# Fitting a minibinder to a bacterial histidine kinase

The surface we are looking at is mostly the side of a helix, where charged and polar side chains alternate with exposed hydrophobic ones, plus neighbouring loops and part of a second helix. It belongs to a histidine kinase from Bacillota, and an 87-residue minibinder covers it with its first and third helices.

Here is the target, possibly a single domain of the kinase: MFQVEHYNGTREENYELVIKQLKALIADEPNMIANLANASALLNVFLKEINWVGFYLTDEENMLVLGPFNGLPACVRIPFGRGVCGTAASTKETQLVEDVHQFPGHIACDAASQSEIVVPMVKNGKVIGVLDIDSPIKGRFDKVDQLYLEKFVEVILAEIK

And here is the starting binder: QSRARAEVRRILDLSDRFEEIVDRARESPDLLERAYQLVLEIAREADRVIERYGDTPEGRRLRLFRAIYVQAALRRLQRIREEMARQ

Backbone model:
């Protein structure tokens, strides 16, 4: 566990800036697809060394369907419990995966992906979707990424309803 | 390095203050004006960092922040002003 006082403040402050940008972009905009499209675009510009960032949305009970994203075409449907995204949805816990090829049941939508982080979007106990980010580098994401991407998702969720 | 962190922290603090009052800007022209002044101050602080660091990662990051944040914030305040004028 990293000590916040000694951790790279520049990384944390840069995440804080991107979260401020997100808040400003989505404020008072009721259309969720528009907000997720801008959120994906913002992360795609902000995050280095990634090959995919985007959202899957719960379409029917226990099924994720591809939402707004940046990257190559991806899997369209992912059942809860399957792959990294489906596991994040079924457990309602962030999946921070150092090496996707060691993740049981990994669904390889892009062969270039080596590591992945998936943050579930949970509102009132219900999974409305996930934020999914892939990198062609093993170990790309860490606890700082997890902390701030969870905050990023919280901002999106606060604007719903 | 440590100067850049202090400058970014200042921008974040100004943004926190903006967020504290923007929802209440509909209550009075004084609050709306304060919100505008905060956004303009954020823009000025970002411009100082952009000028100092130029085409470095720090400068490019703040240039993007300024372009997105300030524009979105000013659009929001303009909408609030228009809503107040219709009341």
């Amino acid at each position: 566990m990293f000590q916040v006082e000694h951790y790279n403040g520049t990384r944390e402050e840069n995440y804080e800036l991107v979260i401020k940008q997100l808040k400003a972009l989505i404020a008072d905009e009721p259309n969720m697809i528009a907000n997720l499209a801008n959120a994906s675009a913002l992360l795609n510009v902000f995050l280095k060394e990634i090959n995919w960032v985007g959202f899957y949305l719960t379409d029917e009970e226990n099924m994720l369907v591809l939402g707004p994203f940046n990257g190559l075409p991806a899997c369209v449907r992912i059942p809860f419990g399957r792959g990294v995204c489906g596991t994040a949805a079924s457990t309602k816990e962030t999946q921070l995966v150092e090496d996707v090829h060691q993740f049981p049941g990994h669904i390889a939508c892009d062969a270039a992906s080596q590591s992945e982080i998936v943050v579930p979007m949970v509102k009132n106990g219900k999974v409305i979707g996930v934020l999914d980010i892939d990198s062609p580098i093993k170990g790309r994401f860490d606890k700082v990424d997890q902390l701030y991407l969870e905050k990023f998702v919280e901002v999106i969720l606060a604007e719903i309803k | 390095q440590s100067r850049a962190r202090a400058e970014v922290r200042r921008i974040l603090d100004l943004s926190d203050r903006f967020e504290e009052i923007v929802d209440r800007a509909r209550e009075s022209p004084d609050l709306l004006e304060r919100a505008y002044q905060l956004v303009l101050e954020i823009a000025r602080e970002a411009d100082r960092v952009i000028e100092r660091y130029g085409d470095t990662p720090e400068g490019r990051r703040l240039r993007l922040f300024r372009a997105i944040y300030v524009q979105a914030a000013l659009r929001r305040l303009q909408r609030i002003r228009e809503e107040m004028a219709r009341q």

Every structure and outcome here is computed, with each substitution judged from a predicted complex and nothing measured. Substitutions are always in the binder, and each mutant is built on the best design so far, the current lead.

## R5H, V8I and R61L

We begin on both helices. R5 forms a salt bridge with target E13, V8 rests against target L17, and R61 hydrogen-bonds to target N14. Computed binding goes down, so we keep the starting design.

I8 and L61 both touch target L17, but H5 has only a hydrogen bond in place of the salt bridge, and binder E19 loses its pairing with target K23. The lost polar interactions may outweigh the extra packing.

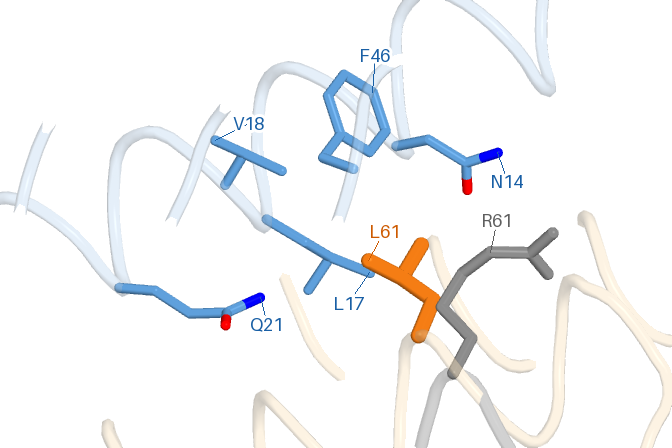
R61L beside target N14, L17 and F46, with the old side chain gray, the new one orange and target residues blue. Throughout, dashed lines are the polar contacts of just the one model drawn; the text goes by what most predictions agree on, which may be fewer bonds.

## E7D, E58A and R76H

E7 and E58 have no steady contact with the target, while R76, on helix 3, touches target A27 and pairs with D28. The prediction is essentially unchanged, and the current lead stays.

H76 lies against both residues without the salt bridge, and A58 meets target Y7 and N8. Either that bridge matters little or the changes offset each other.

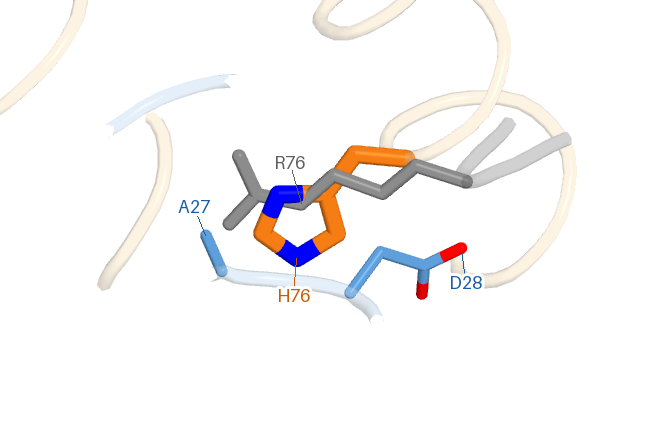
R76H next to target A27 and D28.

## L64Q

L64, on helix 3, leans on target V45. With glutamine there, computed binding holds level, and we leave the substitution behind.

Q64 still touches V45 and adds a backbone hydrogen bond with target Q21. Apparently this position can accept a polar side chain.

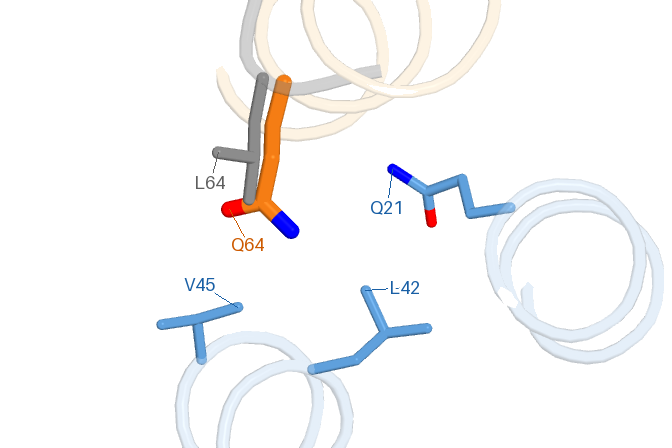
L64Q among target Q21, L42 and V45.

## E19K and I68M

E19, on helix 1, pairs with target K20 and K23, and I68, on helix 3, sits against target Q21 and L25. The result is a large predicted loss, and both are dropped.

The mutant cannot be placed reliably on the target. A lysine facing two lysines is the natural suspect, though flexible methionine may also fit less well than isoleucine.

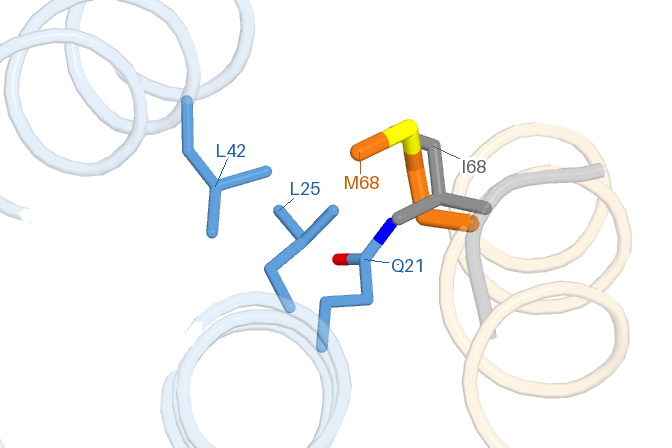
I68M laid onto the earlier design's pose, near target Q21, L25 and L42.

## Q1S and R76H

Q1, at the binder's tip, has no steady target contact, and R76 is still paired with target D28. The modelled interface improves, and this becomes the current lead.

S1 stays clear of the target, and H76 simply rests on D28. The contacts do not explain the gain, and since R76H was also in a neutral mutant, we cannot assign the credit.

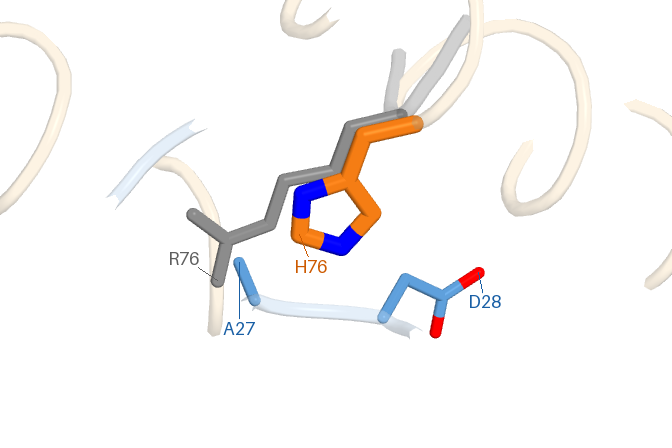
R76H alongside target A27 and D28.

## S15R, L64I and Y69R

S15 touches target K20, L64 now only grazes target Q21 and V45, and Y69 lies across target K20, Q21 and A24. Computed binding goes down sharply, so none is kept.

No convincing binding mode emerges. Two new arginines near the target's K20 could repel it, and position 69 also gives up its ring.

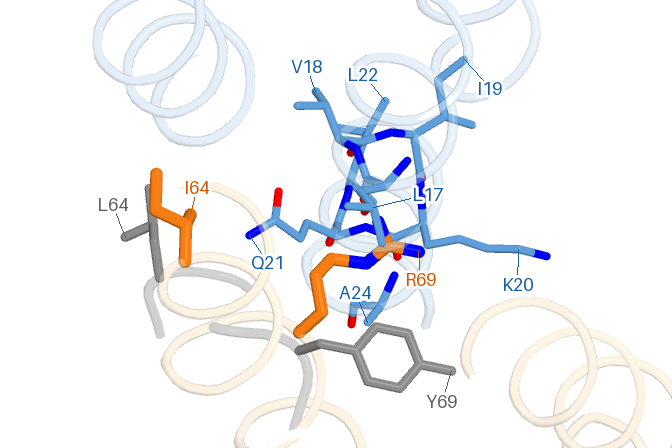
Y69R and L64I laid onto the earlier design's pose, with target L17 through L22 and A24.

## R9A and P57F

R9, on helix 1, forms a salt bridge with target E16, while P57, on helix 3, has no steady partner. This pair is predicted to impair binding severely, and we discard it.

F57 reaches target F46 and K48, but A9 merely brushes target E13. The bridge to E16 is gone, as are those from binder R5 to E13 and binder E19 to K23. The new packing probably cannot repay that loss.

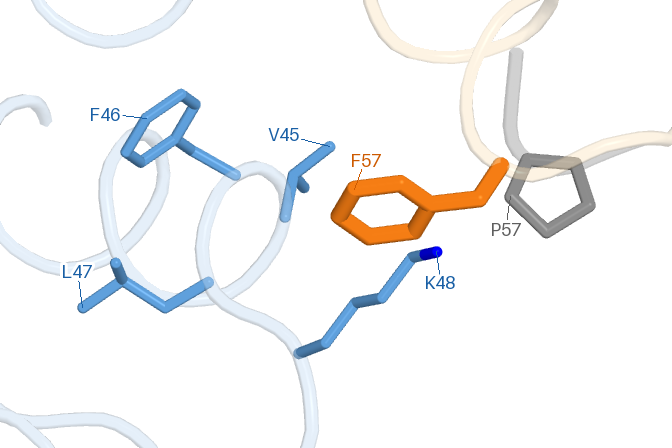
P57F by target V45, F46, L47 and K48, with the old binder laid onto the new pose.

## Y69F

Here we remove just the hydroxyl from the ring that covers target K20, Q21 and A24. The modelled interface deteriorates badly, and the current lead keeps its tyrosine.

The binder's position becomes uncertain. Y69 shows no hydrogen bond to the target, so the contacts leave this drop unexplained.

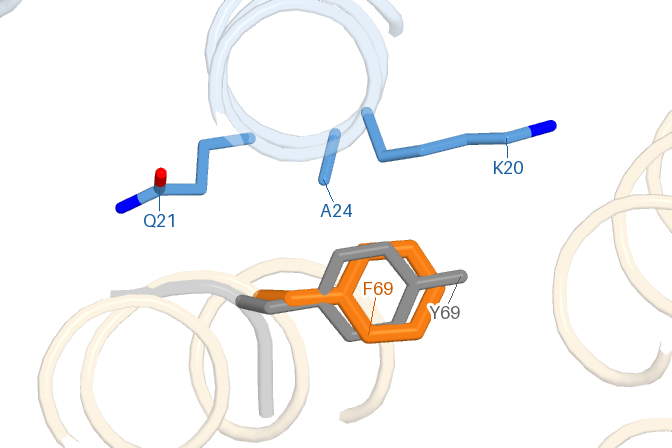
Y69F over target K20, Q21 and A24.

## R5K, S15E and R79K

R5 pairs with target E13, S15 touches target K20, and R79, on helix 3, pairs with target D28 in the current lead. We get a large predicted loss and keep none of the three.

There is no trustworthy complex to inspect. Lysine preserves the charge but lacks arginine's broad hydrogen-bonding group, which may matter here. E15 could also be responsible, despite seeming a good match for K20.

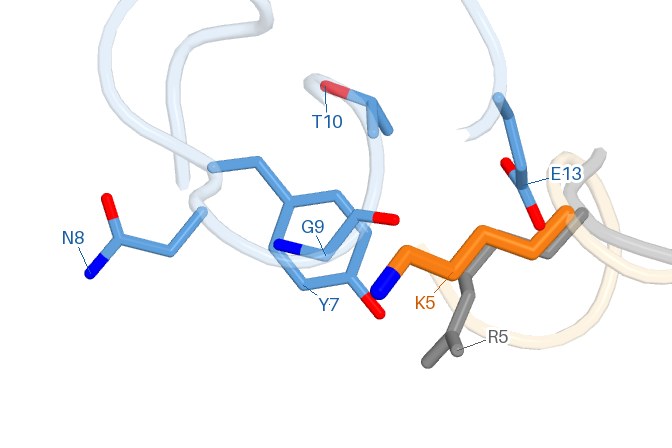
R5K laid onto the earlier design's pose, near target Y7 through T10 and E13.

## R61L and Y69V

Both are on helix 3, where R61 hydrogen-bonds to target N14 and Y69 spans target K20, Q21 and A24. Computed binding goes down steeply, and the current lead stands.

L61 gathers contacts with target L17, V18 and F46, but V69 no longer reaches A24, and binder H76 leaves target D28. Perhaps helix 3 gains at one end while loosening at the other.

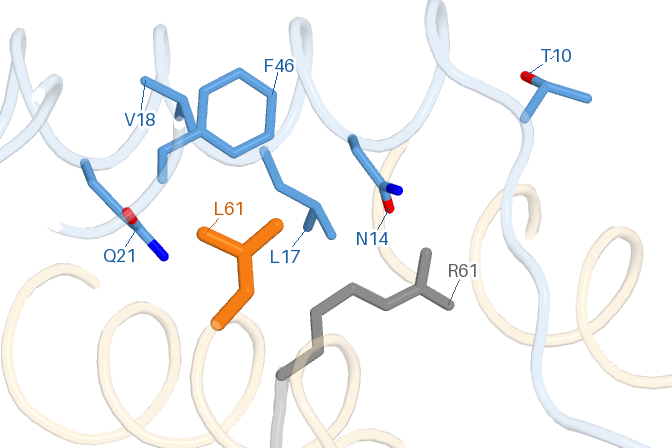
R61L surrounded by target N14, L17, V18, Q21 and F46.

## A6R

A6 is on helix 1, without a steady target contact. Arginine makes no appreciable difference to the prediction and is not retained.

R6 finds no partner either, so its charge presumably points into solvent.

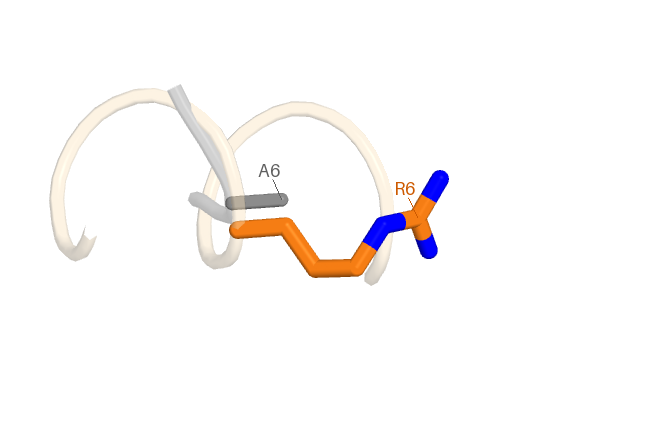
A6R, with no target residue close enough to draw.

## R5Q, R9K and A72F

R5 and R9 pair with target E13 and E16 respectively, and A72, on helix 3, sits against target A24 and L25. Together these substitutions are predicted to impair binding, so we set them aside.

Q5 touches target Y7 and E13, K9 loses steady contact, and F72 meets the same residues as alanine did. Losing both salt bridges is a plausible cause, though the bulky ring may contribute.

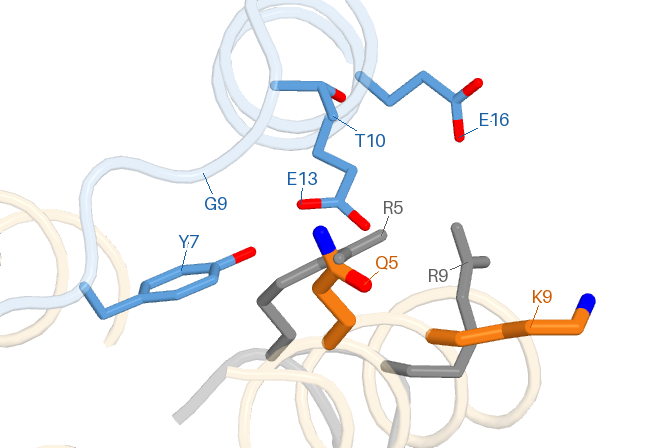
R5Q and R9K facing target Y7, G9, T10, E13 and E16.

## A4L, V8I and Y69F

On helix 1, A4 has no steady target contact and V8 touches target L17, while on helix 3, Y69 covers target K20, Q21 and A24. The outcome is a predicted gain, and all three enter the current lead.

L4 and I8 both reach target T10, I8 also touches E13 and L17, and binder R5 hydrogen-bonds to the backbone of target G9. F69 stays on K20 and A24, while binder R61 loses its hydrogen bond to target N14.

Remember that Y69F alone caused a large predicted loss, and V8I was in a losing mutant too. Fuller packing along helix 1 may make phenylalanine acceptable, but the credit belongs to the combination.

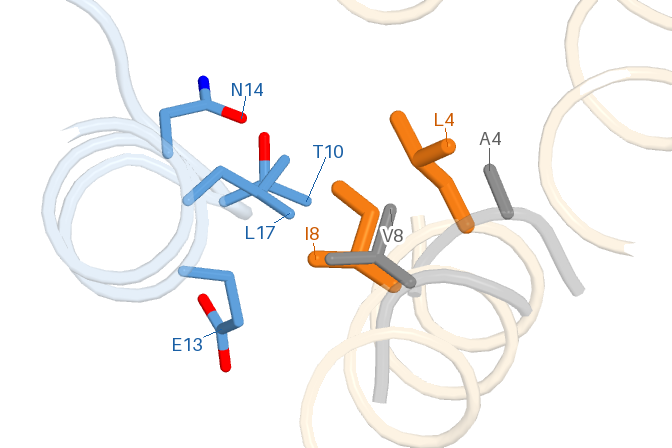
V8I and A4L against target T10, E13, N14 and L17.

## L4V, R9E and F69K

L4 rests on target T10, R9 now pairs with both target E13 and E16, and F69 covers target K20 and A24. The modelled interface deteriorates greatly, and we reject the set.

The binder has no dependable placement. E9 would face two glutamates and K69 a lysine, so repulsion is a likely reason, possibly compounded by the shorter V4.

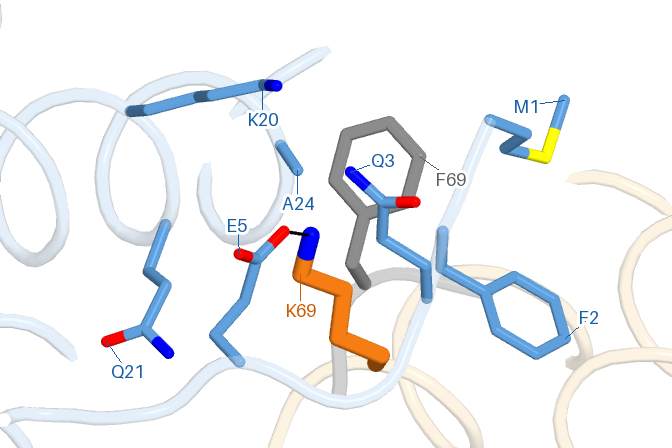
F69K near target K20, Q21 and A24.

## L64N

We return to helix 3, where L64 touches target V45. Computed binding goes up, and asparagine joins the current lead.

N64 gives up V45 and makes two hydrogen bonds with target Q21, one through backbone. Glutamine, in an earlier lead, made only the backbone bond and was neutral, so the shorter amide may be better placed to meet Q21.

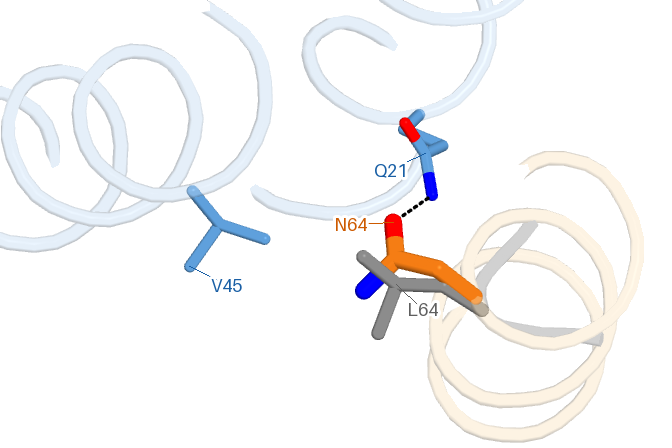
L64N beside target Q21 and V45.

## Q1S, A4L, V8I, L64N, Y69F and R76H together

These substitutions give the best design overall, with a confidently modelled interface and a large predicted gain over the start.

Here is its sequence: SSRLRAEIRRILDLSDRFEEIVDRARESPDLLERAYQLVLEIAREADRVIERYGDTPEGRRLRNFRAIFVQAALRHLQRIREEMARQ

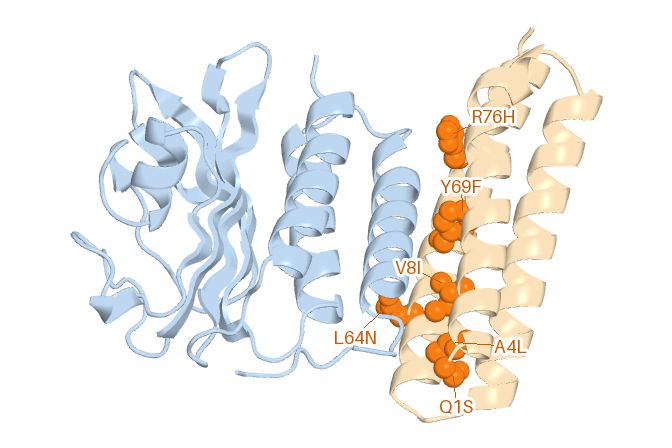
The whole final complex, with the target pale blue, the binder pale orange and side chains that differ from the start as orange spheres.

So what does this target want? The predictions favor matching charges along helix 1: binder R5 and R9 for target E13 and E16, and binder D16 and E19 for target K20 and K23. On helix 3, binder R79 pairs with target D28.

Around those pairs, they favor hydrophobic packing. Binder L4 and I8 cover target T10, binder I8, L12, L62 and F65 surround target L17, and binder I68, A72 and an aromatic ring at 69 cover the patch around target A24 and L25. At binder position 64, they favor a short amide that can bond to target Q21.

They argue against replacing the helix 1 arginines, putting positive charge near target K20, or trading salt bridges for extra packing, although those lessons come from combined substitutions. They also caution against treating tyrosine and phenylalanine at binder position 69 as interchangeable, because that swap fares differently depending on the rest of the binder.